# Mutating a minibinder against an IS630 family transposase

The starting design is a helical minibinder of 71 residues that rests its first, third and fourth helices against an IS630 family transposase from Chloroflexota, or possibly one domain of it.

Target: MYQSPPPNTTVLCLDEMGVIGARTYPTTRLTPKGQRPPVAPDYGGRGYTWVFGAFEPATGQVLTRTAHRRDTAAFLDLLDQLIHTWPVGDLVLILDNLSIHKTLDVRLWALAHPRVAFLFMPTYSPWLNLIEPWWKTLRALALKGRCFDEVAQLRSALELATAYWNNHPKPYHWRKSA

Starting design: SMSKEERKFLRKLYRKFRKVDNEKIQEFAKKAKKVLKSDDKDDYDELMEEIFEFFVNSGMMKLLVKLANND

The predicted pose of the binder on its target:
């Protein structure tokens, strides 16, 4: 009679957010009269980054990696980090059909890492949406009300916000209103 | 309405789920058939969340991957 517990499988929702510019991020609060305050334009022009992310719905744990480009090399960097961040058990990665996720280099990586399985989803699938609250949280923790003179400051803020969240992560809430 | 990609994915799930000897997965297959007929985006989103929650919580994510990735 087989009595072992089922294998441990970690589910991760993967996504990319960007571009995030090195610029001023003012508050969005209106004045007491309901008018928007005057705001000088800040186009950035001081650099930008993409953010690659993995979100574990069951625990709320996250991994983020910044990169200048949304390309296969940056995606592979995320993959290399996530196998160390979640070192035990099988991994199921939920992601969309973006071409950078399906290149030859990614397929070769997958062959070298049999503990990892990819599940590709249609664009805007509800399963991909589980990371969206994290993107909102990351923007609030790292960007809101701050000014960045260069991309290195921006990357630092994103890394610190990620670390802060992981000290007190909040699992995804599955509730559907009736 | 569902996109072409969403309909194709849901049709695949229907075809695979209907062959699985599991009461809950059979229930999902019946719901998928109804959503394919209604073509209602809100019904699709609701069903997909129910499916994902079930497979994540039941420890059957590897089965879902196998079914969804095979033609």
């Amino acid at each position: 009679m087989y009595q072992s517990p089922p294998p441990n499988t970690t589910v991760l929702c993967l996504d990319e957010m960007g571009v995030i510019g090195a610029r001023t991020y003012p508050t969005t609060r209106l004045t007491p009269k309901g008018q928007r305050p005057p705001v000088a334009p800040d186009y950035g022009g001081r650099g930008y980054t993409w953010v690659f992310g993995a979100f574990e719905p069951a625990t709320g744990q996250v991994l983020t990696r910044t990169a200048h480009r949304r390309d296969t090399a940056a995606f592979l960097d995320l993959l290399d980090q996530l196998i160390h961040t979640w070192p035990v058990g099988d991994l199921v990665l939920i992601l969309d059909n973006l071409s950078i996720h399906k290149t030859l280099d990614v397929r070769l990586w997958a062959l070298a890492h049999p503990r990892v399985a990819f599940l590709f989803m249609p664009t805007y699938s509800p399963w991909l949406n589980l990371i969206e609250p994290w993107w909102k949280t990351l923007r609030a923790l790292a960007l809101k009300g701050r000014c960045f003179d260069e991309v290195a400051q921006l990357r630092s803020a994103l890394e610190l916000a990620t670390a802060y969240w992981n000290n007190h992560p909040k699992p995804y809430h599955w509730r559907k209103s009736a | 309405s569902m996109s072409k990609e969403e309909r194709k994915f849901l049709r695949k799930l229907y075809r695979k789920f209907r062959k699985v000897d599991n009461e809950k997965i059979q229930e999902f297959a019946k719901k998928a058939k109804k959503v394919l007929k209604s073509d209602d985006k809100d019904d699709y989103d609701e069903l997909m969340e129910e499916i994902f929650e079930f497979f994540v919580n039941s420890g059957m994510m590897k089965l879902l991957v196998k079914l969804a990735n095979n033609d």

The binder's F52 sits in a hydrophobic patch that includes the target's V11, I94, W127, L130 and W174. Its first helix meets the target loop around P122, and its fourth lies across strands bearing V92 and L119. All structures and binding changes here are computed predictions, not observations.

## E to Y at position 5, E to R at position 53

Q: What happens when these glutamates in the first and third helices change together?

A: The predicted effect is negative. Binder Y5 packs on the target's T123 and Y124 but gives up hydrogen bonds to N97 and the T123 backbone. Binder R53 keeps target W174 and bonds to the R175 backbone, while binder M48 and I51 lose contacts around target W127. Neither mutation can be blamed alone.

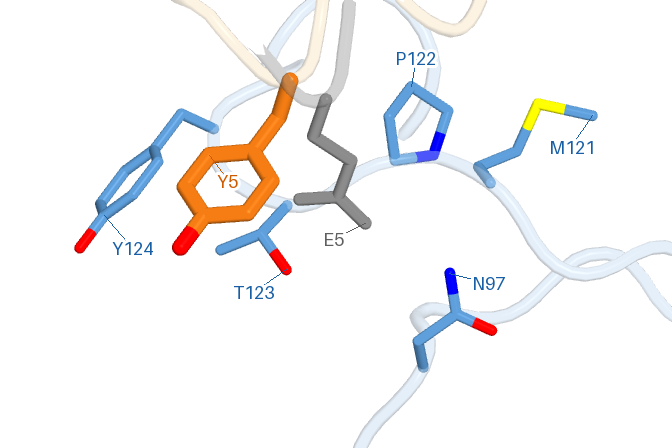
E to Y at position 5 near target N97 and M121 through Y124, with the old side chain gray, the new one orange and target residues blue. Here and below, any dashes link polar atoms that lie close in one sampled model; only those that persist from model to model count as bonds in the text.

## E to I at position 53

Q: How does isoleucine fare at this third-helix position?

A: Predicted binding is about unchanged. Binder I53 packs on target W174 as the glutamate did, suggesting that this contact needs no charge. The starting design remains the current lead.

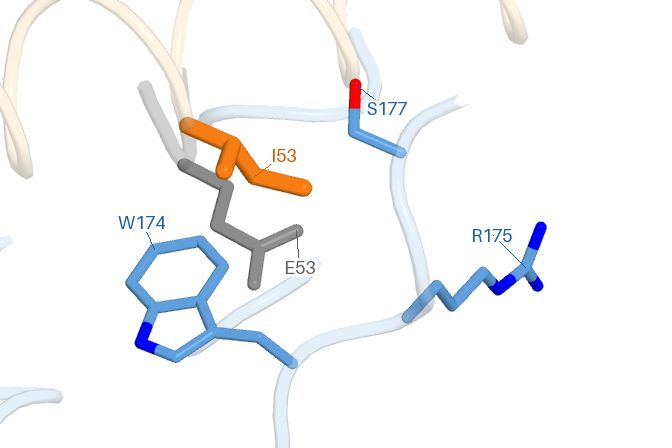
E to I at position 53, beside target W174, R175 and S177.

## K to Y at position 62

Q: What does an aromatic ring do here in the fourth helix?

A: The variant is less likely to bind, by the model. Binder K62 forms a salt bridge with target D90, whereas tyrosine finds no steady partner. A rigid ring may be unable to follow the flexible lysine's path.

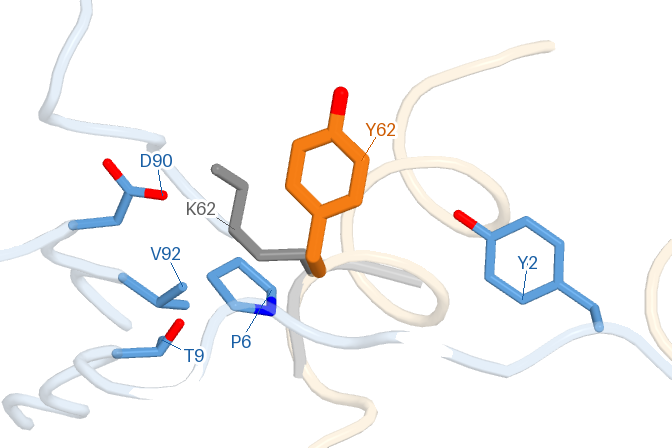
K to Y at position 62, near target T9, D90 and V92.

## E to M at position 6

Q: What follows from placing methionine in the first helix?

A: The predicted effect is positive, and this variant becomes the current lead. Binder E6 only grazes the target loop, but M6 packs on its P122 and Y124. Those rings probably suit a nonpolar neighbor better than a carboxylate. Binder Y44 also gains a hydrogen bond to target S125.

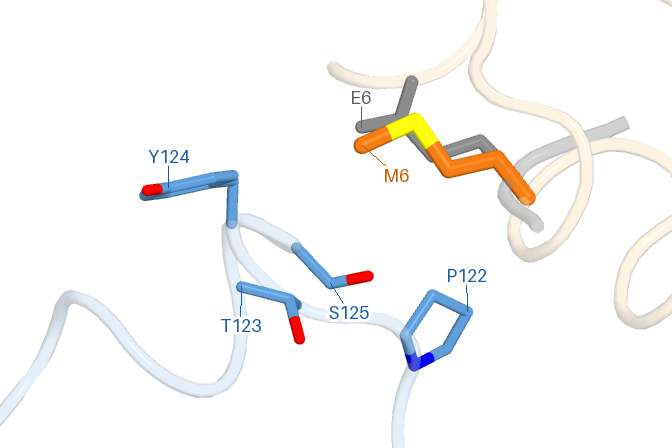
E to M at position 6, against target P122 through S125.

## E to I at position 53, V to A at position 65

Q: What if isoleucine returns, paired with a smaller fourth-helix residue?

A: By the model, the pair is more likely to bind, and both mutations join the current lead. Binder I53 has no steady contact here, and A65 merely brushes target V92 and L119, where valine packed. Less contact does not explain a gain. Alanine may let the helix settle more comfortably, but it is never tested alone.

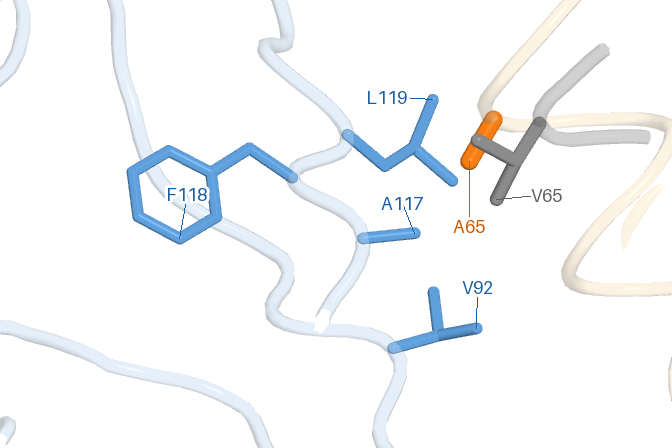
V to A at position 65, facing target V92, A117, F118 and L119.

## K to L at position 41, M to I at position 48

Q: How do these third-helix mutations compare with the current lead?

A: The prediction holds about level, so neither is kept. Binder L41 loses lysine's faint touch on target Y124. Binder I48 keeps target P126 but loses the packing and backbone hydrogen bond with W127. Meanwhile, binder F52 trades target V11, L130 and W174 for L119 and M121, which may compensate.

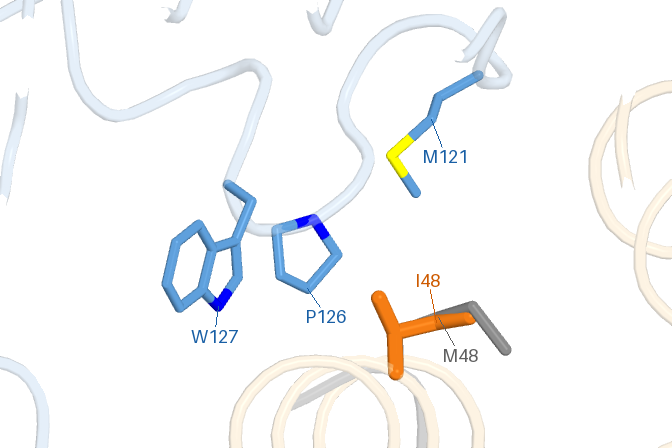
M to I at position 48, near target M121, P126 and W127.

## I to M at position 51

Q: What comes of an unbranched side chain at this third-helix site?

A: The model finds this variant more likely to bind, making it the current lead. Both residues pack on target W127, but methionine, unbranched near the backbone, may fit the ring more easily. New contacts also appear from binder E49 to target K176, binder F52 to target P57, and binder M61 to target W127.

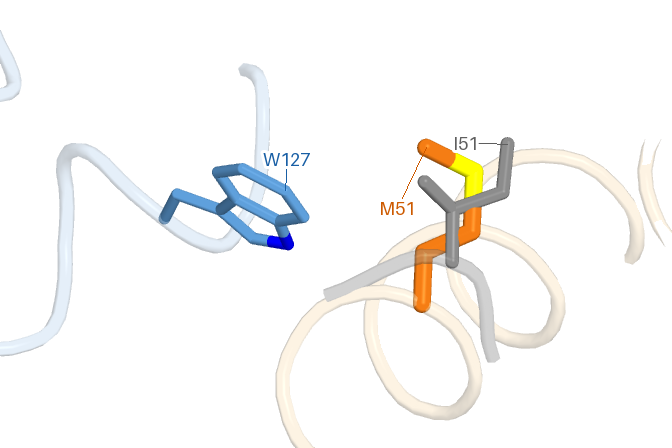
I to M at position 51, beside target W127.

## K to D at position 62

Q: What does reversing this charge do?

A: The predicted effect is negative. In the current lead, binder K62 pairs with target D90, packs on V92 and A117, and hydrogen-bonds to the P114 backbone. The short aspartate loses these contacts and puts a negative charge near D90, which probably repels it.

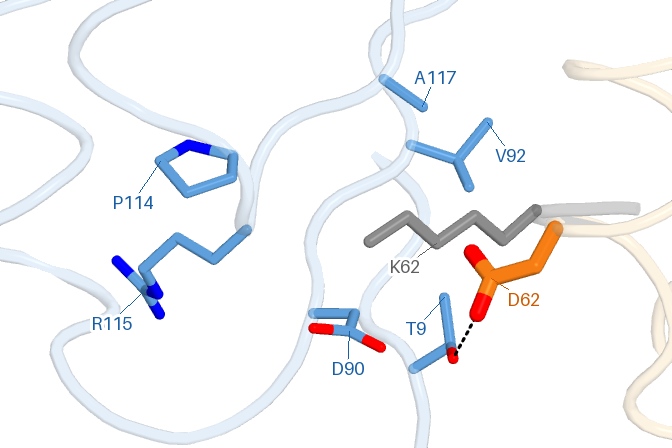
D in place of K at position 62, near target D90, V92, P114 and A117.

## E to D at position 5

Q: What happens when this acidic side chain is shortened?

A: Predicted binding stays much the same, and the current lead stands. Binder D5 loses the hydrogen bonds to target N97 and T123 and hardly reaches P122. Those bonds may be worth little, or a new one from binder K41 to the target's Y124 backbone may offset them.

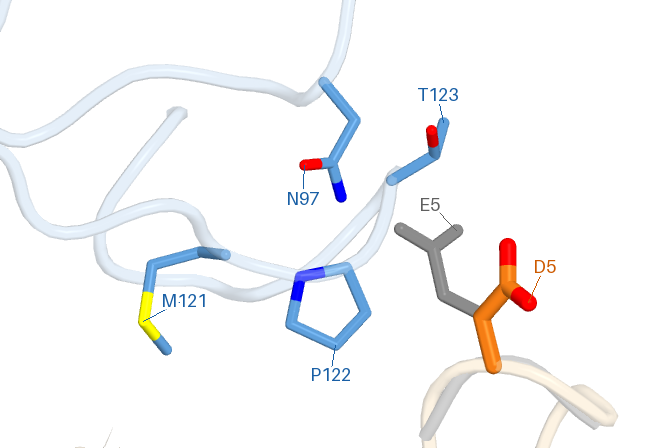
E to D at position 5, near target N97, M121, P122 and T123.

## Y to H at position 14

Q: How does exchanging rings in the first helix turn out?

A: The predicted effect is neutral, and the mutation is dropped. Neither binder residue holds a contact with the target, which probably explains the indifference.

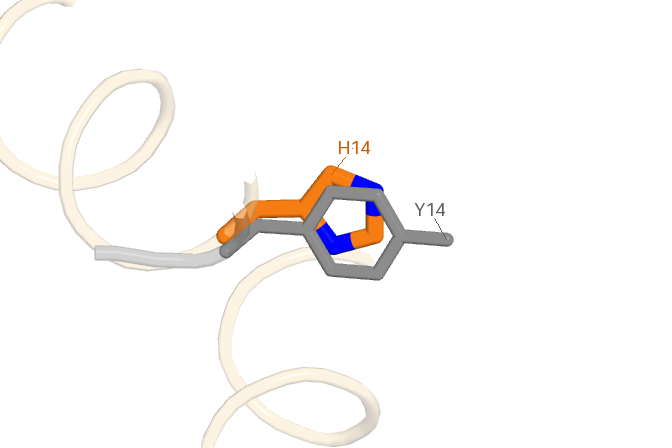
Y to H at position 14, with no target residue near enough to draw.

## M to L at position 2

Q: What about leucine in the binder's opening loop?

A: The variant is about as likely to bind, by the model, and is not kept. Neither side chain engages the target steadily. Binder K41 again bonds to the target's Y124 backbone, without evident benefit.

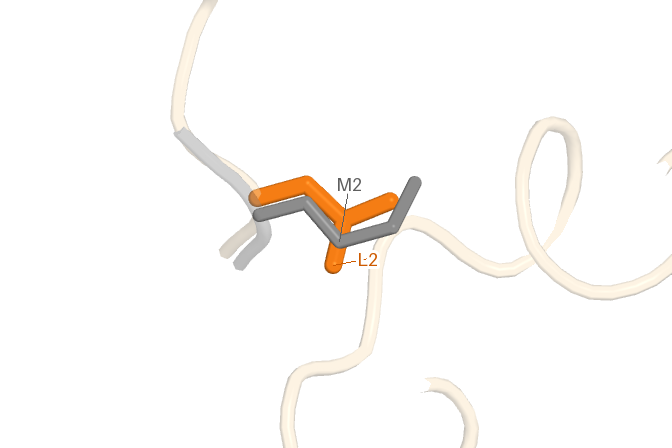
M to L at position 2, with no target residue in drawing range.

## N to S at position 70

Q: And serine in the loop at the binder's other end?

A: The model sees no real change, so asparagine stays. Both residues are polar, and neither makes lasting contact with the target.

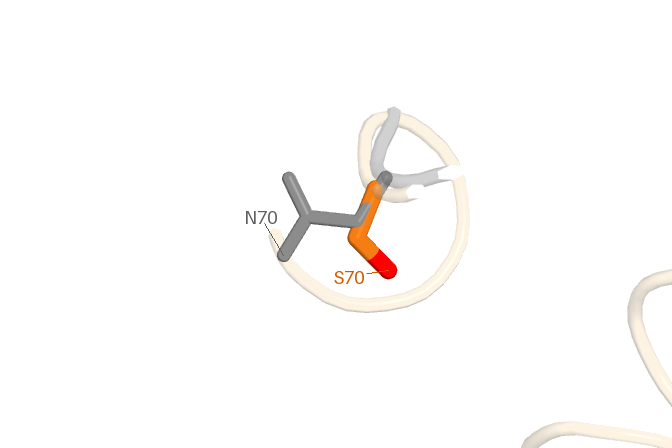
N to S at position 70, with no target residue close enough to show.

## A to M at position 65

Q: What does a longer side chain do at this fourth-helix site?

A: The predicted effect is strongly negative. Binder M65 packs on target V92, A117 and L119, which alanine only skims. Yet binder M61 loses target W127, and binder K62 loses target A117 and the P114 backbone. The added bulk probably props the helix away, so more contact at one position can cost its neighbors.

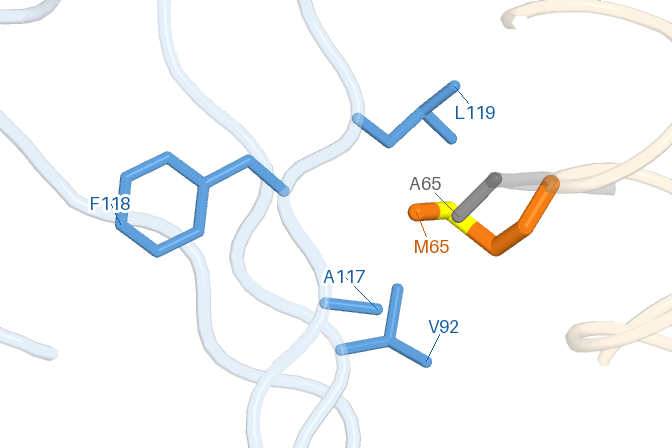
A to M at position 65, facing target V92, A117, F118 and L119.

## Y to F at position 44

Q: What is the effect of removing this third-helix hydroxyl?

A: Predicted binding hardly moves, and tyrosine is retained. Binder F44 loses the hydrogen bond to target S125 but still packs on S125 and P126. The ring appears to matter more than its hydroxyl.

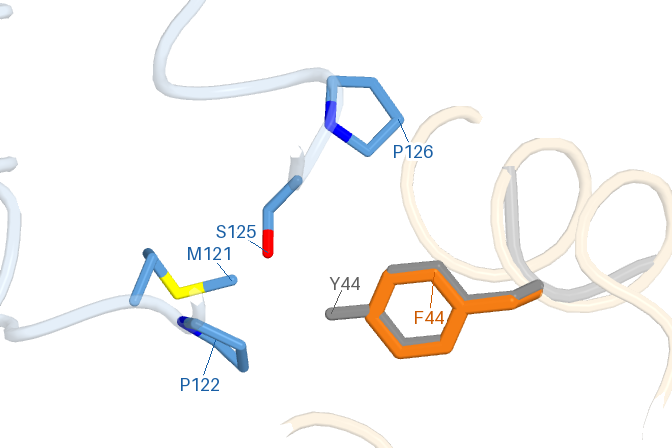
Y to F at position 44, near target M121, P122, S125 and P126.

## K to M at position 62, N to D at position 69

Q: How does this fourth-helix pair fare?

A: The predicted effect is roughly neutral, and neither is adopted. Binder M62 loses the salt bridge and the bond to target P114 but still packs on D90, V92 and A117. Binder D69 loses the hydrogen bond to the target's F118 backbone. A long, flexible chain may matter more than positive charge at 62, though the pairing leaves this uncertain.

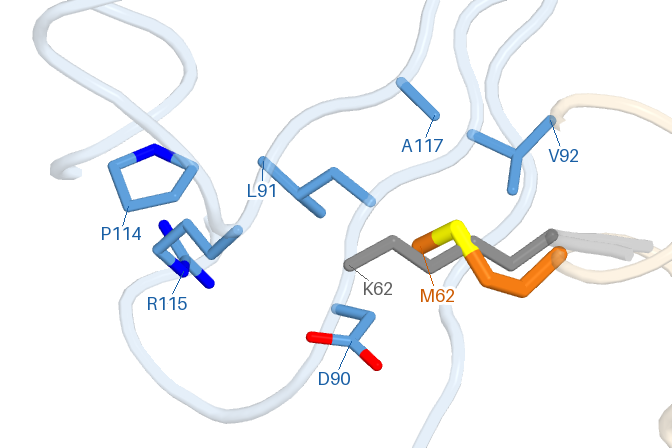
K to M at position 62, near target D90, V92, P114 and A117.

## F to N at position 9, F to I at position 52

Q: What if phenylalanines in the first and third helices are both replaced?

A: The variant is far less likely to bind, by the model. Binder N9 keeps target P122 but loses M121. Binder I52 touches target L128 and W174, abandoning V11, P57, I94, W127 and L130. An underfilled hydrophobic patch is a plausible cause, but the mutations are not separated.

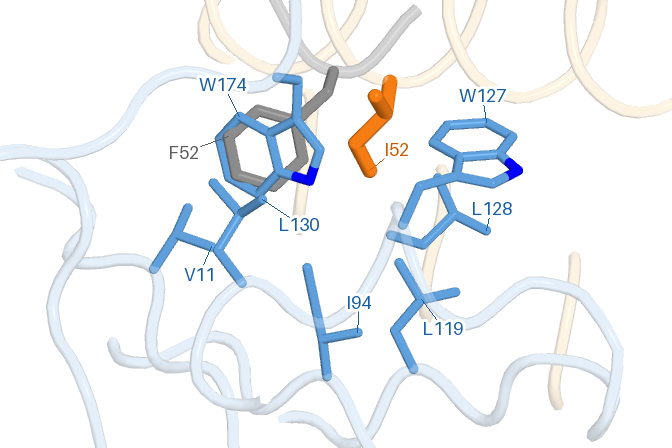
F to I at position 52, among target V11, I94, W127, L128, L130 and W174.

## M to L at position 51

Q: How does leucine compare with methionine here?

A: The two are about even in the prediction, so methionine stays. Binder L51 still packs on target W127 and, like methionine, lacks isoleucine's branch next to the backbone. Binder E49 loses target K176, suggesting that this contact is dispensable.

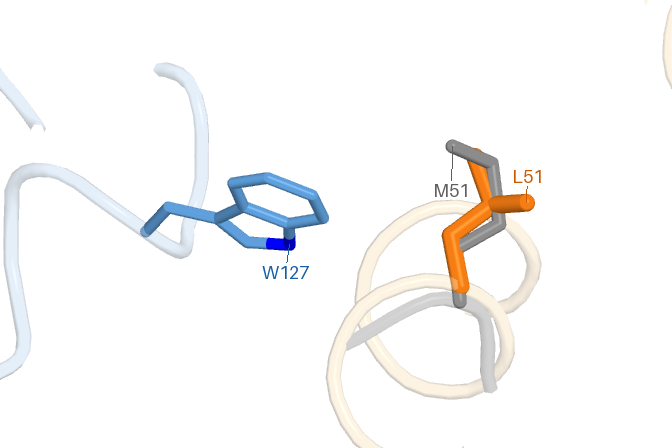
M to L at position 51, beside target W127.

## E to I at position 5, M to F at position 51

Q: What do isoleucine and phenylalanine do together at these sites?

A: The predicted effect is large and negative. Binder I5 keeps target P122 but cannot make glutamate's hydrogen bonds, F51 loses target W127, and binder M6 slips off target P122. Since aspartate at 5 also loses those bonds without penalty, poor fit of either new residue seems a likelier cause.

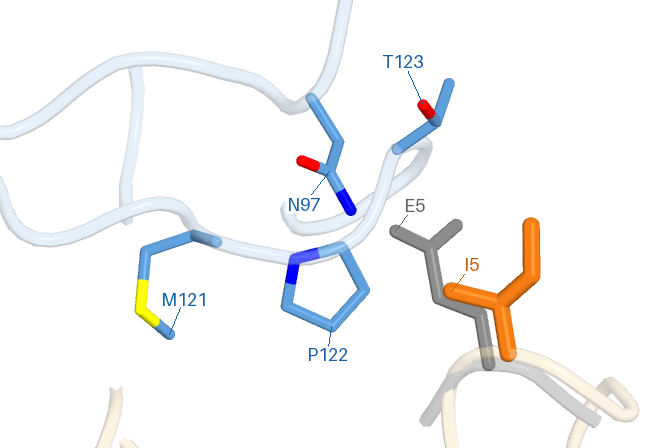
E to I at position 5, near target N97, M121, P122 and T123.

## The resulting design

The best design overall carries E to M at position 6, I to M at position 51, E to I at position 53 and V to A at position 65. By the model, it is far more likely to bind than the start, and its interface is predicted with confidence.

Final design: SMSKEMRKFLRKLYRKFRKVDNEKIQEFAKKAKKVLKSDDKDDYDELMEEMFIFFVNSGMMKLLAKLANND

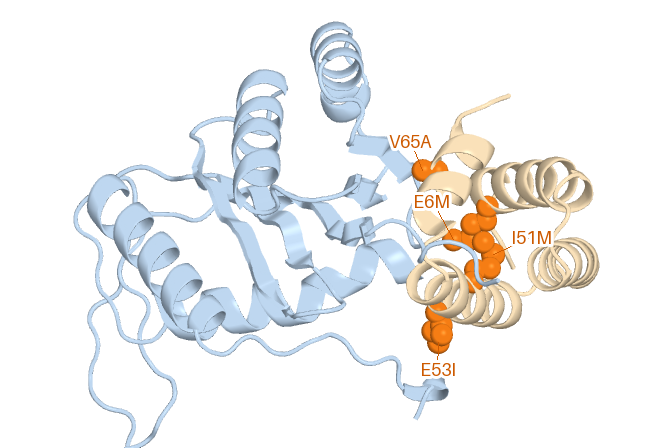
The whole final complex, with the target pale blue, the binder pale orange and side chains that differ from the start as orange spheres.

## What this target wants

The predictions favor a largely hydrophobic interface around target W127. Binder F52 fills the neighboring patch, supported by M48, M61 and L64, while position 51 does best with methionine or leucine. Along the target loop from M121 to P126, they favor methionine at binder position 6, with F9 retained and a ring at 44.

On the binder's fourth helix, the predictions favor a small residue at 65 and a long, flexible one at 62, such as lysine facing target D90. Binder positions 2, 14 and 70 tolerate the changes tried, and 53 accepts glutamate or isoleucine.

The predictions argue against bulk at 65 and against aspartate or tyrosine at 62. With less certainty, because these mutations come in pairs, they also discourage shrinking F9 and F52, tyrosine or isoleucine at 5, arginine at 53 and phenylalanine at 51.